# Side-chain swaps in an antibody Fv designed against a PUA domain

Target, the PUA domain of probable tRNA pseudouridine synthase B from Picrophilus torridus: YPKVIVKETALKNIAHGSDIYPAGIHAITGSPKKGDVVAVYTEKNELVATGTMMVNADEIYDLKVIDIDNVLI

Starting Fv: VH: QVQLVQSGAEVKKPGSSVKVSCKASGGGNFDYIDHWVRQAPGQGLEYLGYIDSDDGETNYNEKFKGRVTITADKSTSTAYMELSSLRSEDTAVYYCARQPLILPYLPLLYWGQGTMVTVSS VL: DVVMTQSPLSLPVTLGQPASISCRSSQSLVNSDGDTLLYWFQQRPGQSPRRLIYKVSNRVSGVPDRFSGSGSGTDFTLKISRVEAEDVGVYYCMQSVQKIDTFGQGTKLEIK

This is the structural model for those sequences.
């Protein structure tokens, strides 16, 4: 799956199944499209969740970016 | 949608300077890199350099080092490219292009409309 | 600097026929993460350039699937499976392995 690397400050929210917004993102590898499944990683390269892209990566605004599907932490 | 609007066309004399602005609107509240590229009439694309809006880091193409200065004003979402000691060979369309920092593999994602700079005596 | 060399520089094509553009780099475009940082841009007449392909083969949103990229190391190809009238323009490859990006010379695609 394409990787979405999240900021450490977002980990508590992800652990509770909260969706991911642009402010919680450190980097996205590639350009996943709306509906693509992505793997959510920490900055230490630890897999913490999977989710679904809610927008195309190259069209990200202040909206929800990832709907969390499975929390792994 | 992100829109990059550049300042209007300029006519300059050799030896003078030009400062082109690039204002972004739309697109969310991210950190970004603003890239600058030029295109002489009938020619290809030539990369000038960039500025990182987060830490202010700049890097310039060695061909233009000493003549090009790229700055940014994050409060107005505006970047600037200044080229000094102008020569007739600097006649070109100057483009800005924006890259969100969260998309490190998508450089030059959004483009401005271009600014024609004509250098003639 | 990384030198990018395109061929052909001029590419007349009959509508509906395939087109192929070659790009060669003077050195490997593979970064320390194993990604190949080769990009393709399209510039239609009178317009700003736009991104077509990132990292060799990945289409940007809104790019038709008749565009495809391939290659590895130093040799890359952009293909258009069926050329349409809207495909007229100049195509550039670009490397972003180093801090300073460099472009190929451009390939002018035109309908004959």
């Amino acid at each position: 799956y394409p990787k979405v690397i999240v900021k450490e400050t977002a980990l508590k929210n992800i652990a509770h199944g909260s969706d991911i917004y642009p402010a919680g993102i450190h980097a996205i590898t590639g350009s996943p499209k709306k509906g693509d499944v992505v793997a959510v990683y920490t900055e230490k390269n630890e897999l913490v969740a999977t989710g679904t892209m809610m927008v195309n990566a190259d069209e990200i605004y202040d909206l929800k970016v990832i709907d969390i599907d499975n929390v792994l932490i | 949608q992100v829109q990059l609007v550049q300042s209007g066309a300029e006519v300059k004399k050799p030896g003078s300077s030009v400062k082109v602005s690039c204002k972004a609107s739309g697109g969310g509240n991210f950190d970004y890199i603003d890239h600058w590229v030029r295109q002489a009439p009938g020619q290809g694309l030539e990369y000038l350099g960039y500025i990182d809006s987060d830490d202010g880091e700049t890097n310039y193409n060695e061909k233009f080092k000493g003549r090009v200065t790229i700055t940014a004003d994050k409060s107005t979402s505006t970047a600037y490219m200044e080229l000094s000691s102008l020569r007739s060979e600097d006649t070109a369309v100057y483009y800005c292009a924006r890259q969100p920092l969260i998309l490190p593999y998508l450089p030059l994602l959004y483009w401005g409309q271009g600014t024609m700079v004509t250098v003639s005596s | 600097d990384v030198v990018m060399t395109q061929s052909p520089l001029s590419l007349p094509v009959t509508l509906g026929q395939p087109a192929s553009i070659s790009c060669r780099s003077s050195q490997s475009l593979v970064n320390s993460d194993g990604d190949t940082l080769l990009y393709w841009f399209q510039q239609r007449p009178g317009q700003s350039p736009r991104r077509l392909i990132y990292k060799v083969s990945n289409r940007v949103s809104g790019v038709p699937d008749r565009f495809s990229g391939s290659g590895s190391g130093t040799d890359f190809t952009l293909k258009i499976s069926r050329v349409e009238a809207e495909d007229v323009g100049v195509y550039y490859c670009m490397q972003s392995v180093q801090k300073i990006d460099t472009f190929g010379q451009g390939t002018k695609l035109e309908i004959k």

The site spans target residues P22 to K33, including a strand from H26 to T29, and N56 to Y61, including a short helix that carries the acidic D58. Heavy-chain CDR-H3 makes most of the starting contacts. Numbering is sequential along each chain. All structures and outcomes are computed from models of the interface, and none is measured. Each trial is compared with the parent sequence, the best design up to that point.

## Trial 1: light-chain D101A

Swapping D to A at light-chain position 101 leaves predicted binding about the same. Neither residue makes a stable target contact, so this CDR-L3 charge appears dispensable. The swap is not kept.

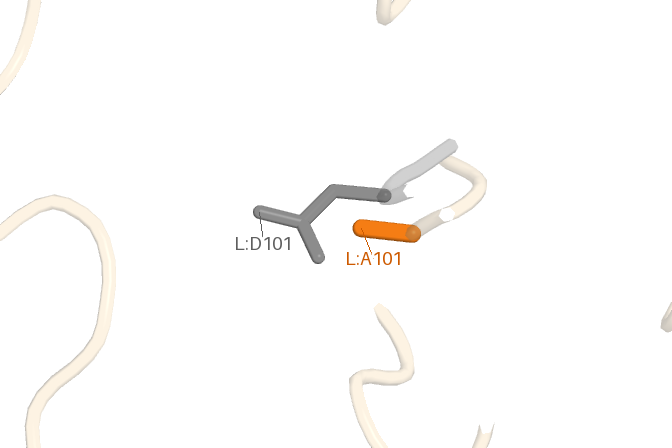
Light-chain D101A, with the old side chain gray and the new one orange; target residues, blue in close-ups, are too distant to appear here. These views use one predicted model apiece and draw its polar contacts as dashes; the text goes by what most predictions agree on, which may be fewer bonds.

## Trial 2: heavy-chain F30Y and L103G

F to Y at heavy-chain position 30, with L to G at position 103, scores below the parent sequence. F30 grazes target P22 and I60, while L103 rests against target I28 and A57. The variant cannot be placed reliably. Glycine removes a nonpolar side chain and may loosen the loop, but the two effects are not separated.

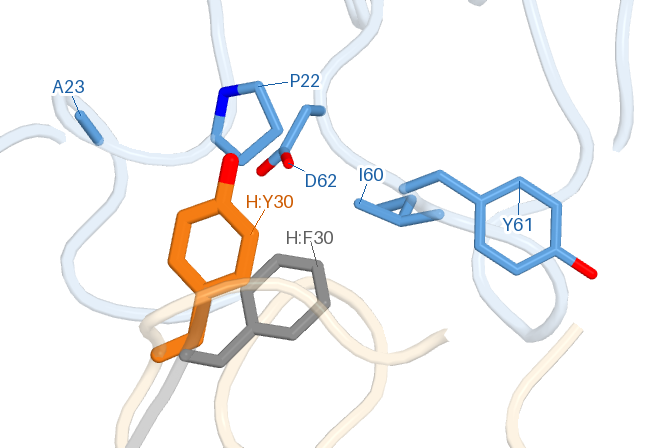
Heavy-chain F30Y overlaid on the parent pose, near target P22, I60 and Y61.

## Trial 3: heavy-chain I102L and light-chain S61A

I to L at heavy-chain position 102, with S to A at light-chain position 61, is predicted to diminish binding. I102 contacts target I25, H26 and I60 and forms a backbone hydrogen bond with I28. S61 hydrogen-bonds to target D58, and alanine lacks its hydroxyl. Either swap could be responsible, and the variant's pose is uncertain.

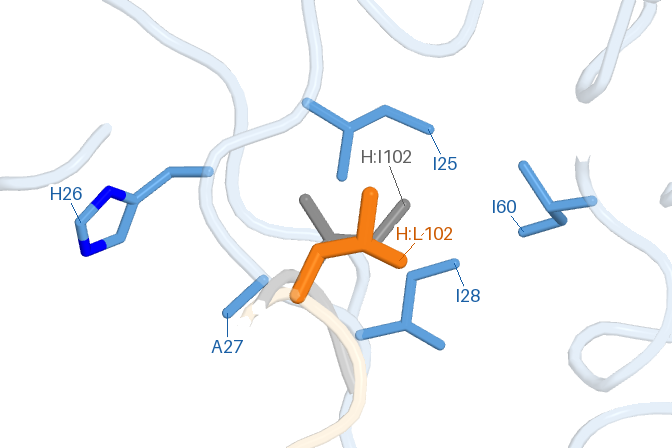
Heavy-chain I102L beside target I25, H26, I28 and I60.

## Trial 4: heavy-chain L109P and light-chain D101P

L to P at heavy-chain position 109 and D to P at light-chain position 101 give a predicted loss. L109 lies against target D58, whereas D101 has no stable contact. No dependable pose emerges, possibly because the prolines restrict the backbone of both CDR3 loops.

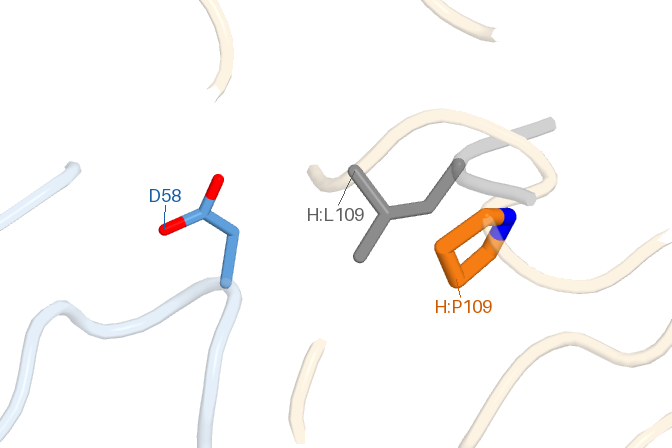
Heavy-chain L109P beside target D58.

## Trial 5: heavy-chain L106G

L to G at heavy-chain position 106 is expected to reduce affinity. L106 bridges the two segments of the site, touching target S31 and D58, and without it the pose becomes uncertain. This single swap suggests that the leucine matters for packing, loop shape or both.

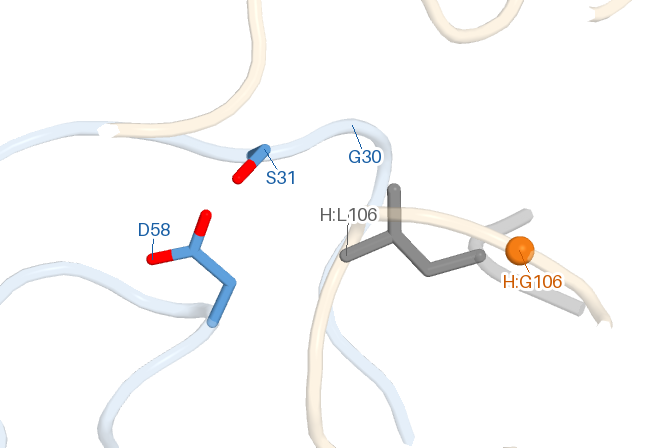
Heavy-chain L106G overlaid on the parent pose, near target G30, S31 and D58.

## Trial 6: light-chain V60S

V to S at light-chain position 60 scores about level with the parent sequence. V60 only brushes target D58, so there may be little to lose, although the serine variant has no reliable pose. The starting design remains the parent sequence.

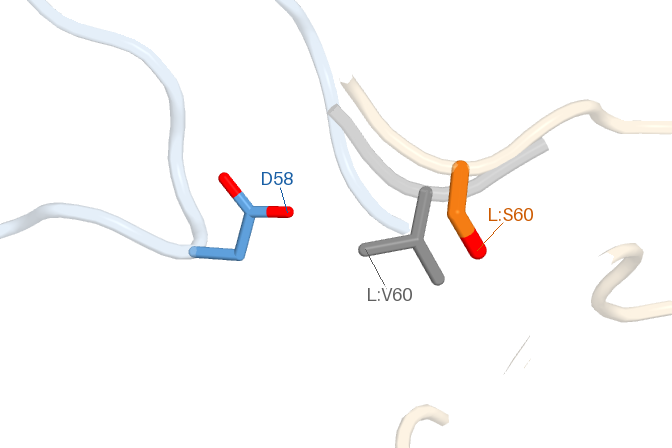
Light-chain V60S beside target D58.

## Trial 7: heavy-chain F30M and L103V

F to M at heavy-chain position 30, with L to V at position 103, is predicted to boost binding. M30 settles against target P22, I60 and Y61, perhaps because a flexible chain fits where a rigid ring only grazes. The shorter V103 makes light contact with target I28, A57 and I60.

Nearby, heavy-chain I102 trades target I60 for P22, and heavy-chain Y105 gains target S31 and A57. Target S31 loses its packing with heavy-chain L106 and its hydrogen bond with light-chain Y54. Both swaps carry forward, with their separate contributions unresolved.

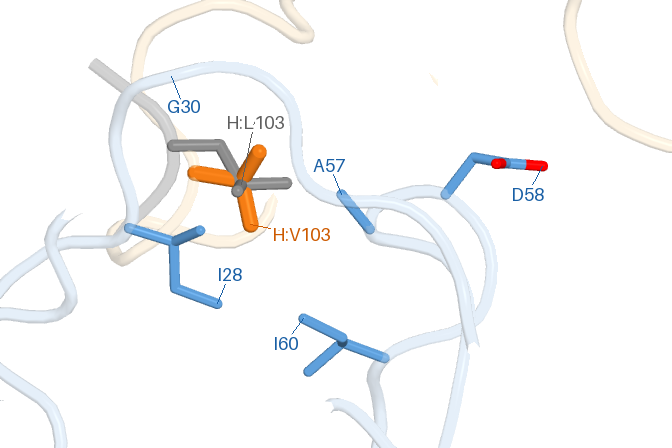
Heavy-chain L103V among target I28, A57, D58 and I60.

## Trial 8: heavy-chain P100L

P to L at heavy-chain position 100 yields a predicted gain. Proline has no stable contact, and leucine just reaches target I60. Heavy-chain Y105 loses target T29, and heavy-chain Y110 loses its hydrogen bond to the target D58 backbone. These contacts hardly explain the gain, though removing proline may let CDR-H3 settle differently. The swap joins the parent sequence.

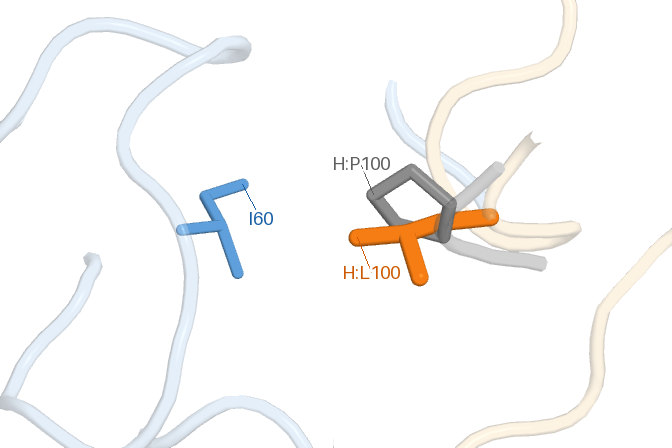
Heavy-chain P100L beside target I60.

## Trial 9: heavy-chain L101A and light-chain V60Y

L to A at heavy-chain position 101, with V to Y at light-chain position 60, scores far above the parent sequence. Heavy-chain residue 101 skims target H26 in either form. Light-chain V60 by now sits against target D58, as does Y60, and light-chain N58 gains a hydrogen bond to target K33. The broader ring may seat CDR-L2 better, or alanine may ease crowding in CDR-H3. Both swaps are kept.

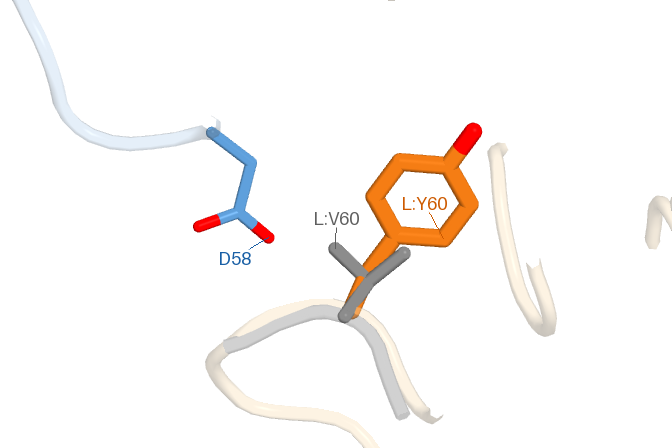
Light-chain V60Y beside target D58.

## Trial 10: heavy-chain I102Q and light-chain K55T

I to Q at heavy-chain position 102 and K to T at light-chain position 55 produce a large predicted loss. I102 nestles among target P22, I25, H26 and I60. Glutamine keeps only the I25 contact and the backbone bond to I28, while T55, like K55, hydrogen-bonds to target S31. A polar amide in a mostly nonpolar patch therefore seems the likelier cause.

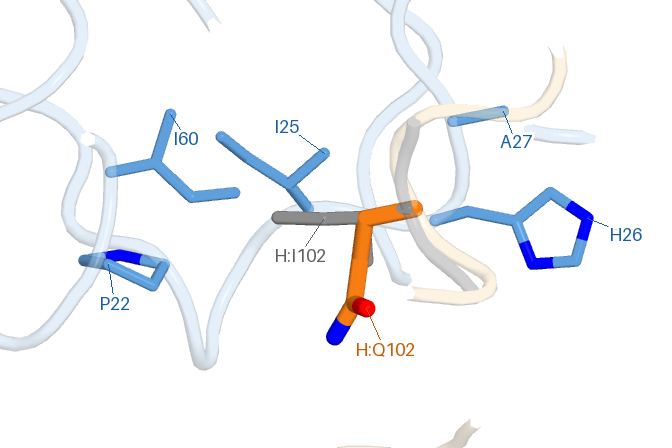
Heavy-chain I102Q among target P22, I25, H26 and I60.

## Trial 11: heavy-chain G27N and light-chain Y54R

G to N at heavy-chain position 27, with Y to R at light-chain position 54, is expected to reduce affinity sharply. Residue 27 stays peripheral, brushing target D62 instead of Y61, and R54 meets target S31 more closely than the framework tyrosine does. New hydrogen bonds reach the target backbone at I60 and D62. However, heavy-chain I102 loses target H26, and heavy-chain V103 and L106 both lose target A57, suggesting that disturbed CDR-H3 packing outweighs the additions.

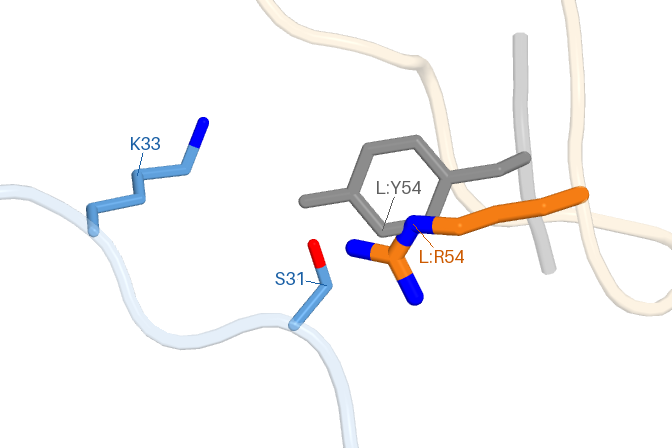
Light-chain Y54R beside target S31 and K33.

## Trial 12: heavy-chain M30Y and V103L

M to Y at heavy-chain position 30, with V to L at position 103, scores far below the parent sequence. Y30 retains target P22, and L103 touches target I28 as well as A57. Heavy-chain Y105, however, loses target I28 and S31, and heavy-chain L106 shifts from target A57 to S31. Several starting contacts return, so the bulkier pair may undo the rearrangement of trial 7.

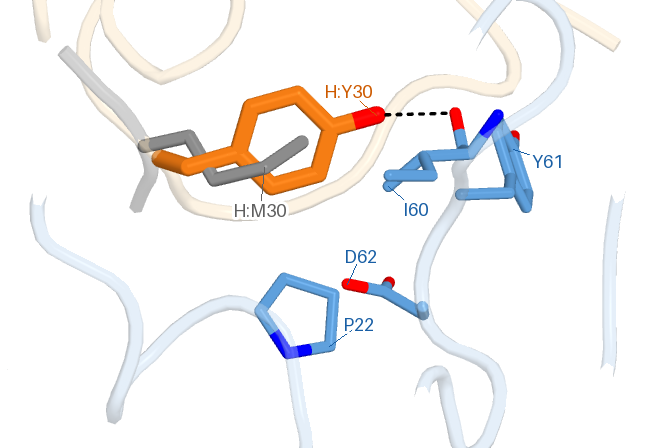
Heavy-chain M30Y near target P22, I60 and Y61.

## Trial 13: heavy-chain P104V and Y105V

P to V at heavy-chain position 104 and Y to V at position 105 are predicted to diminish binding greatly. P104 grazes target I28, whereas V104 has no stable contact. V105 touches target G30 in place of I28 and S31, probably lacking the ring's reach. The hydrogen bonds from light-chain K55 and N58 to target S31 and K33 also disappear.

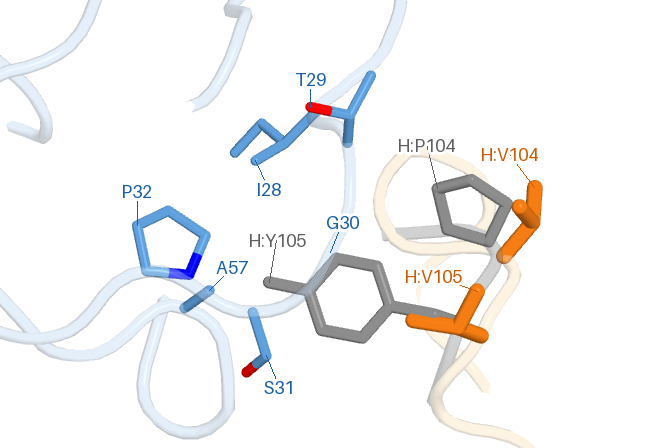
Heavy-chain P104V and Y105V near target I28, G30 and S31.

## Trial 14: heavy-chain G26L and I102V

G to L at heavy-chain position 26, with I to V at position 102, brings a large predicted loss. L26 turns a glancing contact with target Y61 into packing and a backbone hydrogen bond. V102, one carbon smaller than isoleucine, keeps target I25, H26 and the I28 bond but loses P22 and I60. Heavy-chain V103 also loses target A57. Extra contact at the edge apparently cannot offset an underfilled centre.

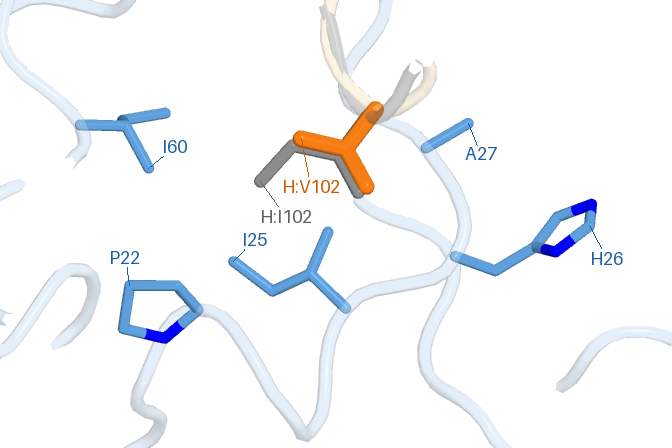
Heavy-chain I102V among target P22, I25, H26 and I60.

## Trial 15: heavy-chain I102L and P104L

I to L at heavy-chain position 102, with P to L at position 104, scores below the parent sequence. L102 keeps target I25, I60 and the backbone bond, but trades P22 and H26 for packing against I28. L104 loses proline's faint contact with target I28. Altered branching at 102 or a less rigid loop could explain the result.

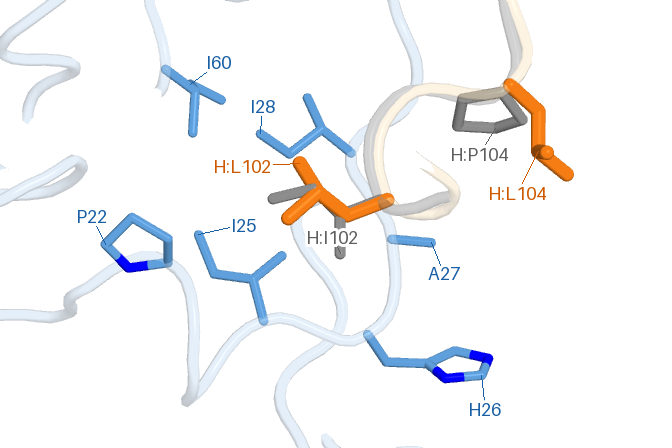
Heavy-chain I102L and P104L near target P22, I25, H26, I28 and I60.

## Trial 16: heavy-chain V103P and L106A

V to P at heavy-chain position 103 and L to A at position 106 are expected to reduce affinity substantially. Both original residues cover target A57, and L106 also meets D58. The variant cannot be positioned with confidence. Shortening L106 may be costly, as in trial 5, and proline may distort the loop.

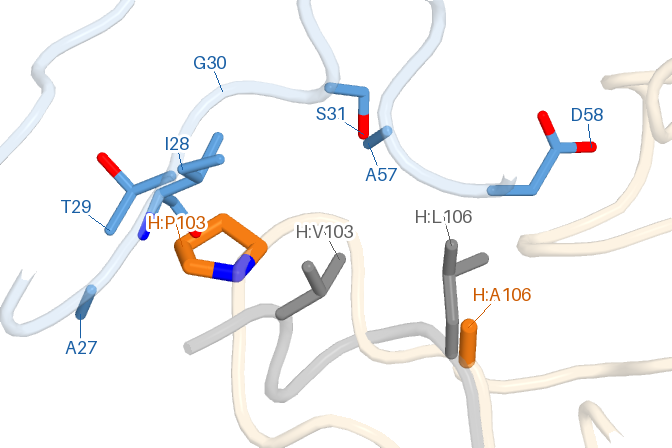
Heavy-chain V103P and L106A overlaid on the parent pose, near target I28, A57 and D58.

## Trial 17: heavy-chain Y105F and L109D

Y to F at heavy-chain position 105, with L to D at position 109, gives a large predicted loss. F105 keeps target I28 and S31 and adds T29 and A57, while D109 loses leucine's contact with target D58. Light-chain R51 gains a salt bridge to D58, but heavy-chain I102 and V103 lose target I60 and A57, respectively. Placing a carboxylate near the acidic D58 is the more plausible cause.

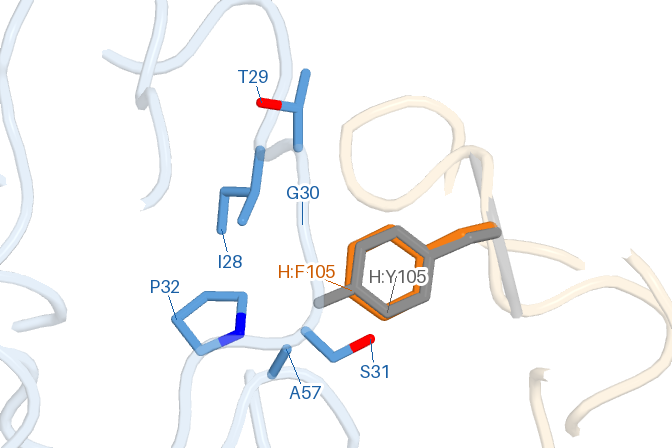
Heavy-chain Y105F near target I28, T29, S31 and A57.

## The resulting design

The best design comes from trial 9 and carries heavy-chain F30M, P100L, L101A and L103V with light-chain V60Y. It scores far above the start, and its interface is predicted with confidence.

Final Fv: VH: QVQLVQSGAEVKKPGSSVKVSCKASGGGNMDYIDHWVRQAPGQGLEYLGYIDSDDGETNYNEKFKGRVTITADKSTSTAYMELSSLRSEDTAVYYCARQLAIVPYLPLLYWGQGTMVTVSS VL: DVVMTQSPLSLPVTLGQPASISCRSSQSLVNSDGDTLLYWFQQRPGQSPRRLIYKVSNRYSGVPDRFSGSGSGTDFTLKISRVEAEDVGVYYCMQSVQKIDTFGQGTKLEIK

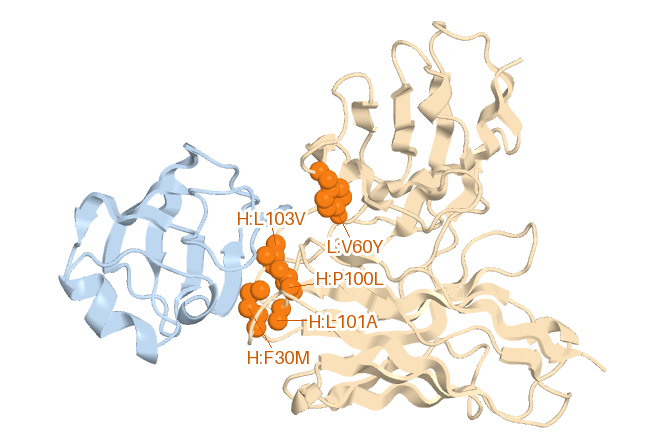
The final complex, with the target pale blue, the binder pale orange and side chains that differ from the start as orange spheres.

## What the target wants from a binder

The predictions favor a largely nonpolar CDR-H3 spanning the target's strand and helix, although most evidence comes from paired swaps. Heavy-chain I102 appears central, fitting target P22, I25, H26 and I60 while bonding to the I28 backbone. Around it, the favored heavy chain has a compact valine at 103 against target A57, an aromatic ring at 105 over I28 and S31, leucines at 106 and 109 against D58, and a flexible methionine at 30 against P22. Heavy-chain L100, A101 and P104 make little contact and may shape the loop.

On the light chain, the predictions favor tyrosine at 60 against target D58, with hydrogen-bonding residues at 55, 58 and 61 facing target S31, K33, N56 and D58. They disfavor shortening heavy-chain L106, and variants that replace I102, put glycine or proline at 103, tyrosine at 30, or proline or an acid at 109. Added peripheral contacts are not predicted to compensate for lost CDR-H3 packing.